The target was an aspartate/glutamate/uridylate kinase domain-containing protein from Planctomycetota, possibly a single domain of it: MNRMSSQEKKPWEWDHGWLRQPCDRSKRPRVVVKVGGSLFSTPGWQHAVQSLIRLETLSSHSVVVLAGGGALVNGLRIIDANSSLPPLLAHDLALEAMGITAQLVATMLKLPLGEEETGASPVVLDIKKRGVVGNAIESLPPSWDTTSDSIAAAVAATTKSALLLVKSIPPPIHDIECLASKGWVDHSFPKACINLEAIRWVAPRQ

The starting design was an 80-residue minibinder: LVERFRRESLEELRGYDLSDPAEEVMHVFIRWGMDILRRARRLVSRYYGDEATVERILEAMVEVFRAEMRAFLRRMDRRR

Co-folded model of the target and the binder:
């Protein structure tokens, strides 16, 4: 009983929300799932994300997973603030951090790490390999305005996929421009997602 | 630098009570942190010829990795 007054343990459930609903819900889309790095420290995340991806795979034509840079990228922002890094260097370092996170996510979720694979689903995209991800990265400003949210949106746009953002906190508002201006997604996201037909935001209930 | 990061990170890991899956995750994190620090030296050196500046930036990156590692460890510690 001692733990009830200071901390409650609850089964992990997802709070599902839409930032942009599709006009036609009858087709099985390709889906880009962006897994936020802040989830890694939440107890039970591995099973919860595995279950989410499994269910998504059953309802979709294909699923690709893109890992966020998370706190490692945020730490690089602090370094930049103290060292005034050239924007291209800061961007390249952030991409390296995302590459490490992709390998971690693939290992923990027991999913293949690779490039886009037709028929292979689900797969974690290797940010360091050229292809759809490399083209998406090159289409975006090489600056702090571009992080994993915009990269995931650009991949989704290129592959005509729906976007599923998996975050640690539900969206406080549903207006995408306001989300970007308040830092809930990066500043390149509104433009990167402009042509996407479907955008979901899921987070742990609570 | 990289070996110091490895050694100090492994020693700090011992101070937490982790489940076996959580401990495995942290070992993967440390291994790939070492890899990114090696790559970062090459990348940073393309922009700065001054070794003192390169080392300062790399030391700051080590502190970022260790701070992130501590945040994960505190959240995954079964004693919390």
């Amino acid at each position: 009983m001692n733990r009830m007054s200071s901390q409650e343990k609850k089964p992990w459930e997802w709070d599902h929300g839409w930032l942009r609903q599709p006009c036609d819900r009858s087709k099985r889309p390709r889906v880009v799932v962006k897994v936020g790095g802040s989830l890694f420290s939440t107890p039970g995340w591995q099973h919860a994300v595995q279950s989410l991806i499994r269910l998504e795979t059953l309802s979709s034509h294909s699923v690709v997973v893109l890992a966020g840079g998370g706190a490692l990228v945020n730490g690089l922002r602090i370094i930049d603030a103290n060292s005034s890094l050239p924007p291209l260097l800061a961007h390249d370092l952030a991409l390296e951090a995302m590459g490490i996170t992709a390998q971690l996510v693939a290992t923990m979720l027991k999913l293949p790490l690779g490039e886009e694979e037709t028929g292979a689903s689900p797969v974690v995209l290797d940010i360091k390999k050229r292809g759809v991800v490399g083209n998406a990265i090159e289409s975006l400003p090489p600056s702090w305005d571009t992080t994993s949210d915009s990269i995931a949106a650009a991949v989704a746009a290129t592959t005509k996929s729906a976007l599923l953002l998996v975050k640690s906190i539900p969206p406080p508002i549903h207006d995408i421009e306001c989300l970007a201006s308040k830092g809930w997604v990066d500043h390149s996201f509104p433009k990167a997602c402009i042509n996407l037909e479907a955008i979901r935001w899921v987070a742990p209930r609570q | 630098l990289v070996e110091r990061f490895r050694r100090e990170s492994l020693e700090e890991l011992r101070g937490y009570d982790l489940s076996d899956p959580a401990e495995e995750v942290m070992h993967v994190f440390i291994r790939w942190g070492m890899d990114i620090l090696r790559r970062a030296r090459r990348l940073v050196s393309r922009y700065y010829g001054d070794e003192a500046t390169v080392e300062r930036i790399l030391e700051a990156m080590v502190e970022v990795f260790r701070a992130e590692m501590r945040a994960f460890l505190r959240r995954m510690d079964r004693r919390r």

The site was mostly helical and largely hydrophobic. The binder's second helix ran from target P86 and L89 past I100 to L104 and M108, making polar contacts with E96 and Q103 along the way. Its third helix covered target L72, G75, L76 and I79 and reached F40 and S41. All structures and changes in binding described here were computed, and none was measured.

Our calculations indicated that the binder mutation V64H disfavored complex formation. V64, in the third helix, had rested against target L72 and G75, and with histidine no reliable complex emerged. A larger, more polar ring probably fitted poorly so close to the target's backbone.

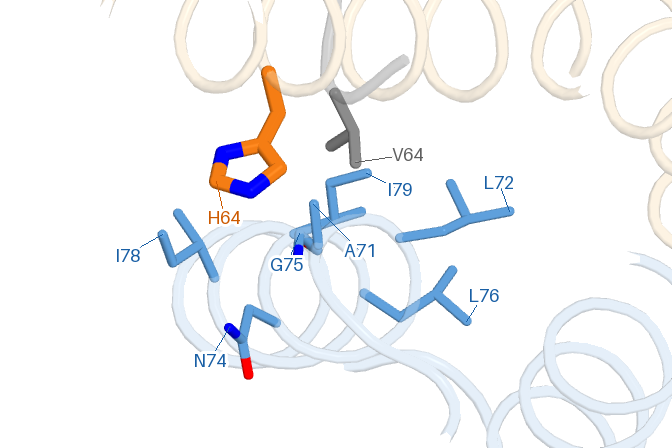
V64H beside target L72, G75 and I79, with the old side chain in gray, the new one in orange and target residues in blue. Throughout, dashed lines are the polar contacts of just the one model drawn; the text goes by what most predictions agree on, which may be fewer bonds.

For E68G, the predicted consequence was weaker binding. Binder E68 had lain against target L72, and the glycine candidate could not be placed with confidence. Glycine removes the side chain and tends to loosen a helix, and either effect may have mattered.

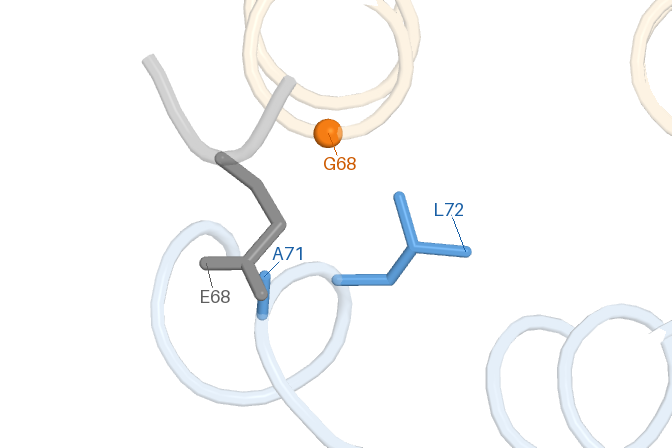
E68G beside target A71 and L72.

When it came to W32H+R80D, modelled binding stayed about where it was. In the second helix, histidine gave up tryptophan's hydrogen bond to target Q103 but touched both Q103 and I100. Binder position 80, at the chain's end, made no lasting contact in either form. Neither mutation was kept.

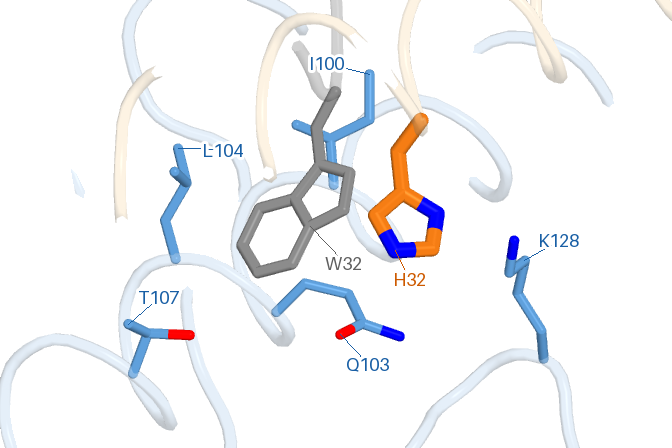
W32H beside target I100, Q103 and L104.

The calculations indicated that D35A disfavored binding. D35, in the second helix, had only grazed target K128, yet the alanine candidate had no dependable placement. The loss of a favorable charge may have contributed, although so faint a contact explained little.

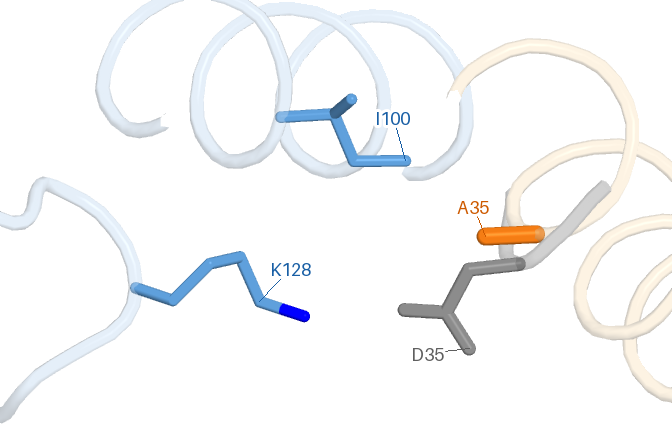
D35A beside target I100 and K128.

The computed consequence of I57V was that binding worsened. I57, in the third helix, had met L85 in a target loop, and shortening it by one carbon left the complex uncertain. Poorer packing, against the target or within the binder, was a possible cause.

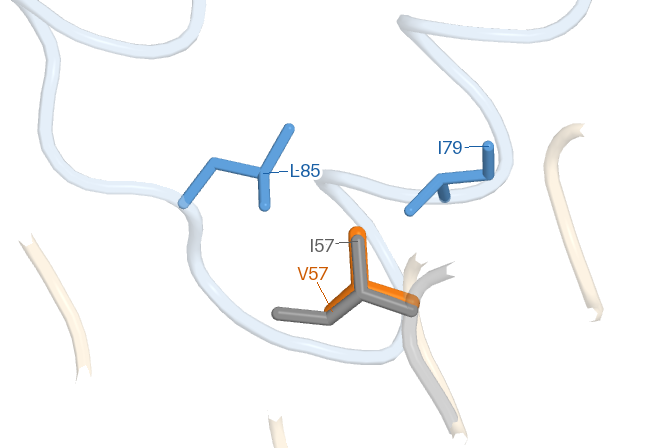
I57V beside target I79 and L85.

With F65L+F72M, predicted binding got better. Both mutations removed aromatic rings from the third helix. L65 only brushed target L72, where phenylalanine had packed, and M72 gave up the contact with target F40 without finding a steady replacement. Binder I57 also lost touch with target L85. These losses did not explain the gain, and neither mutation could be credited alone. The pair was kept, making this the best design so far.

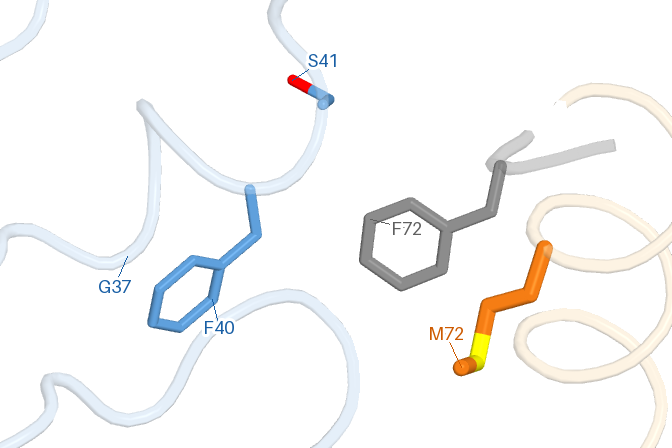
F72M beside target F40 and S41.

Our calculations indicated that adding W32Y+Y47I strongly disfavored complex formation. Binder W32 had contacted target I100 and hydrogen-bonded to Q103, while binder Y47, at the end of the second helix, had covered target P86 and L89. No reliable arrangement remained, and the damage could not be divided between the mutations.

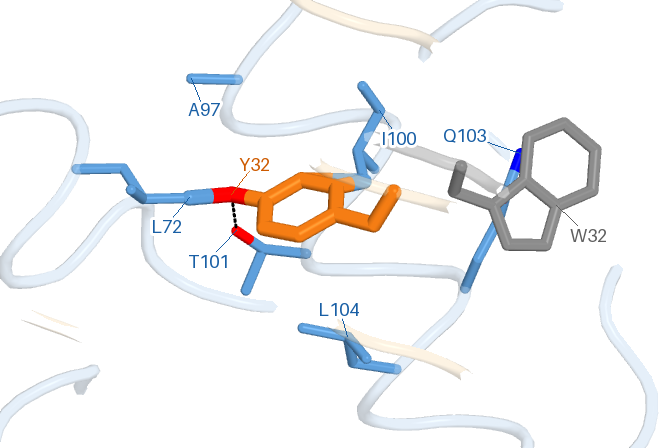
W32Y beside target I100, Q103 and L104.

For V28M, the modelled result was poorer binding. In the second helix, valine's contact with target L104 gave way to a methionine contact with target T107, while binder W32 picked up L104. The compact valine may have suited this spot better than a long, flexible chain leaning on a more polar neighbor.

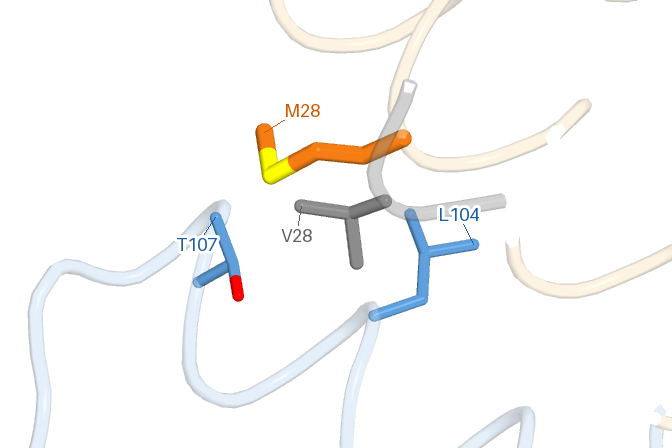
V28M beside target L104 and T107.

As for L65V, predicted binding stayed near that of the best design so far. Valine, like leucine, merely skimmed target L72, which suggested that the size of an aliphatic side chain mattered little here. L65 was retained.

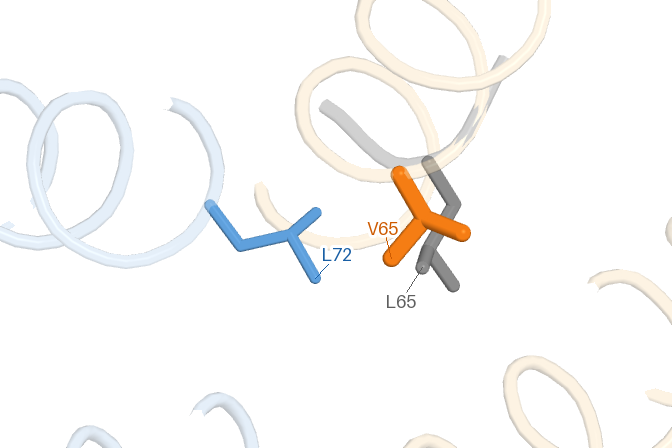
L65V beside target L72.

The calculations indicated that F29L+Y47I disfavored binding by a wide margin. Binder F29 had sat against target L104, and binder Y47 against target P86 and L89. Without these rings, the binder had no trustworthy position. Y47I had now appeared in two large losses, and aromatic rings often stack well on proline, so it was a reasonable suspect, though it had not been tested alone.

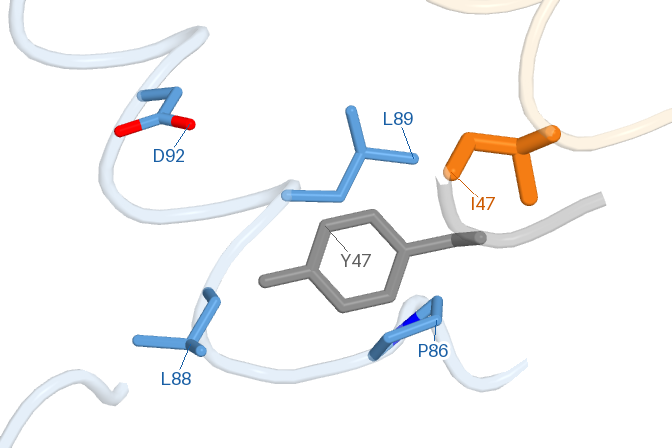
Y47I beside target P86 and L89.

The predicted consequence of W32A was that binding improved greatly. Alanine kept the contact with target I100 but lost both the packing and the hydrogen bond at Q103, and binder I36 parted from target A97. Since histidine had brought no gain and tyrosine had been part of a large loss, each alongside another mutation, a plausible reading was that a ring here crowded the target helix. This candidate became the best design so far.

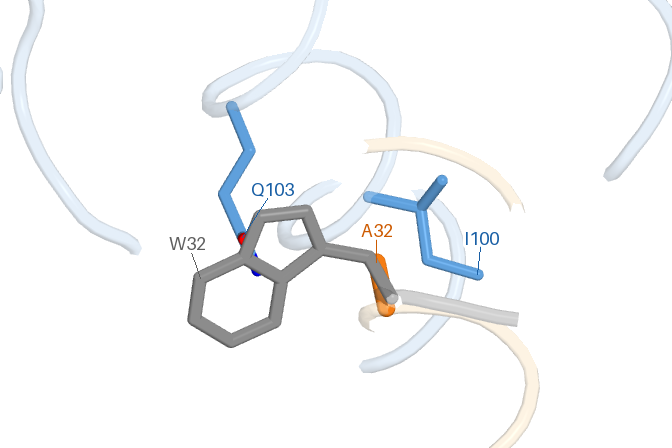
W32A beside target I100 and Q103.

When it came to A60F, computed binding got worse. In the third helix, phenylalanine leaned on target I79 just as alanine had, and gained no new partner. The methyl group probably already filled the available space.

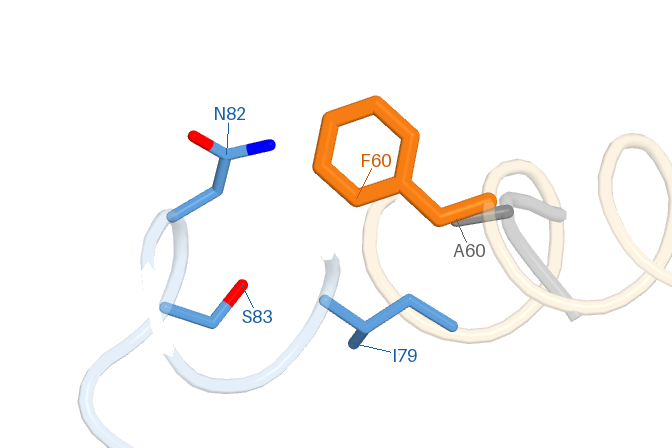
A60F beside target I79, N82 and S83.

Our calculations indicated that R39N was roughly neutral toward complex formation. In the second helix, arginine's salt bridge to target E96 became a hydrogen bond from asparagine, and binder V28 gained a contact with target T107. A neutral donor apparently served about as well as a positive charge. R39 was retained.

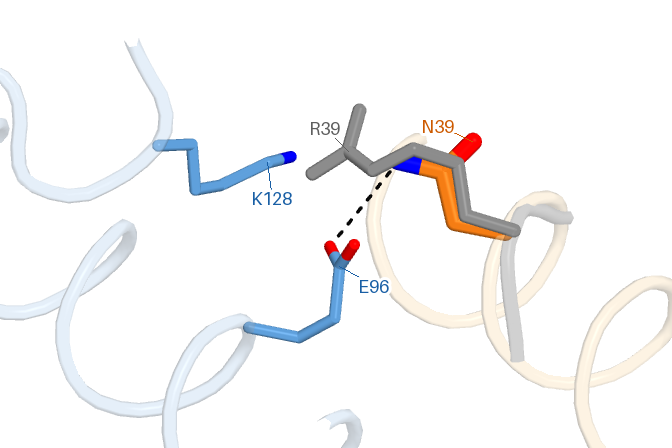
R39N beside target E96 and K128.

For E24R+A40R, the expected consequence was much weaker binding. In the second helix, E24 had rested on target T107 and A40 had just reached target L93. With two arginines, no convincing complex formed. A bulky charge beside the hydrophobic leucine was a likely liability, but the charge reversal at binder position 24 could also have been responsible.

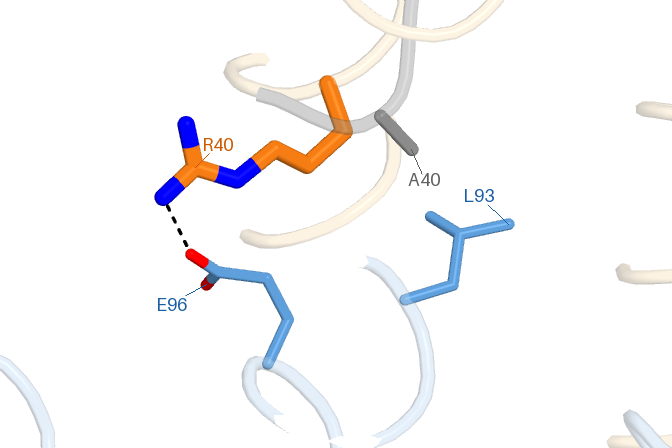
A40R beside target L93 and E96.

With I36F, modelled binding got better. The ring, midway along the second helix, preserved isoleucine's contacts with target E96 and I100 and added A97, while binder L43 gained target L93. Phenylalanine seemed to fill the hollow left by the target's small alanine. The mutation was carried forward into the best design so far.

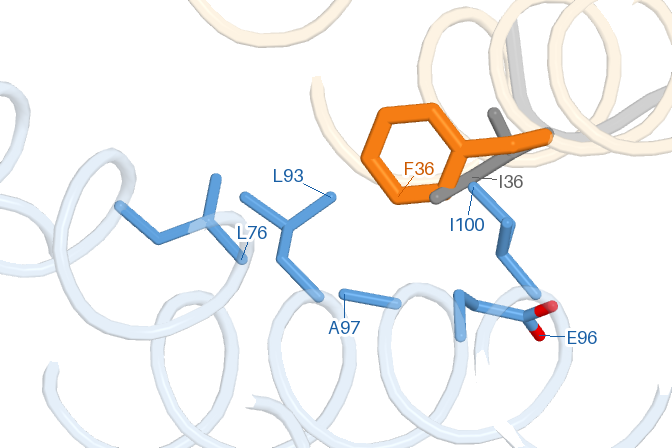
I36F beside target L93, E96, A97 and I100.

The calculations indicated that V25S was about neutral toward binding. Early in the second helix, valine had packed against target M108, whereas serine only skirted L104, T107 and M108. Binder F29 exchanged target L104 for L72. This edge of the interface appeared tolerant, and V25 was left in place.

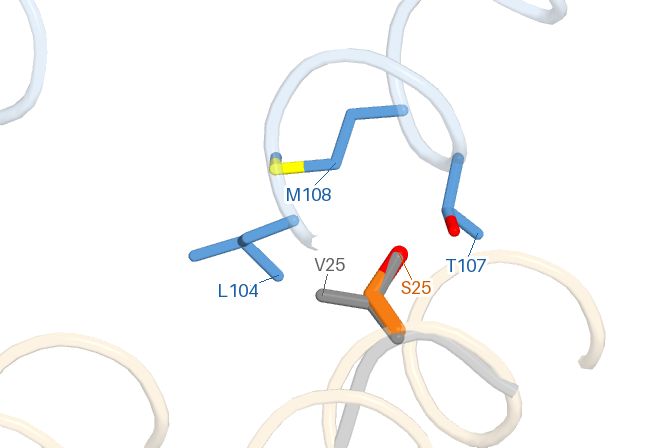
V25S beside target L104, T107 and M108.

The best design overall carried W32A+I36F+F65L+F72M. It had a confidently modelled interface and was predicted to bind far better than the start: LVERFRRESLEELRGYDLSDPAEEVMHVFIRAGMDFLRRARRLVSRYYGDEATVERILEAMVEVLRAEMRAMLRRMDRRR

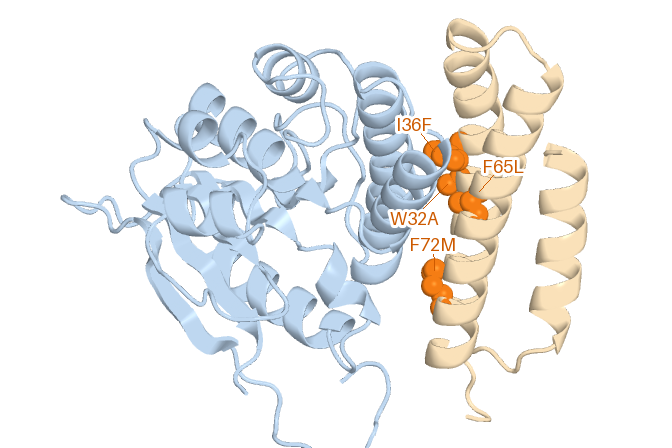
The whole final complex, with the target in pale blue, the binder in pale orange and the side chains that differ from the start as orange spheres.

The predictions favored a largely hydrophobic face on two helices, with side chains sized to the target's surface. On the binder's second helix, the clearest preferences were a small alanine at 32 against target I100 and a phenylalanine at 36 over target A97. Valine was preferred to methionine at binder position 28, and either arginine or asparagine at 39 could partner target E96. Paired mutations gave less direct support for keeping the binder's aromatic F29 on target L104 and Y47 on target P86 and L89.

On the third helix, the predictions favored isoleucine at 57, the compact A60 and V64 against target I79, G75 and L72, and glutamate over glycine at 68. Leucine or valine at 65, together with methionine at 72, which lay on target L104 in the final complex, fared better than two phenylalanines. The binder changes to avoid, by the same predictions, were rings at 60 or 64, alanine in place of D35, and arginines at 24 and 40 together.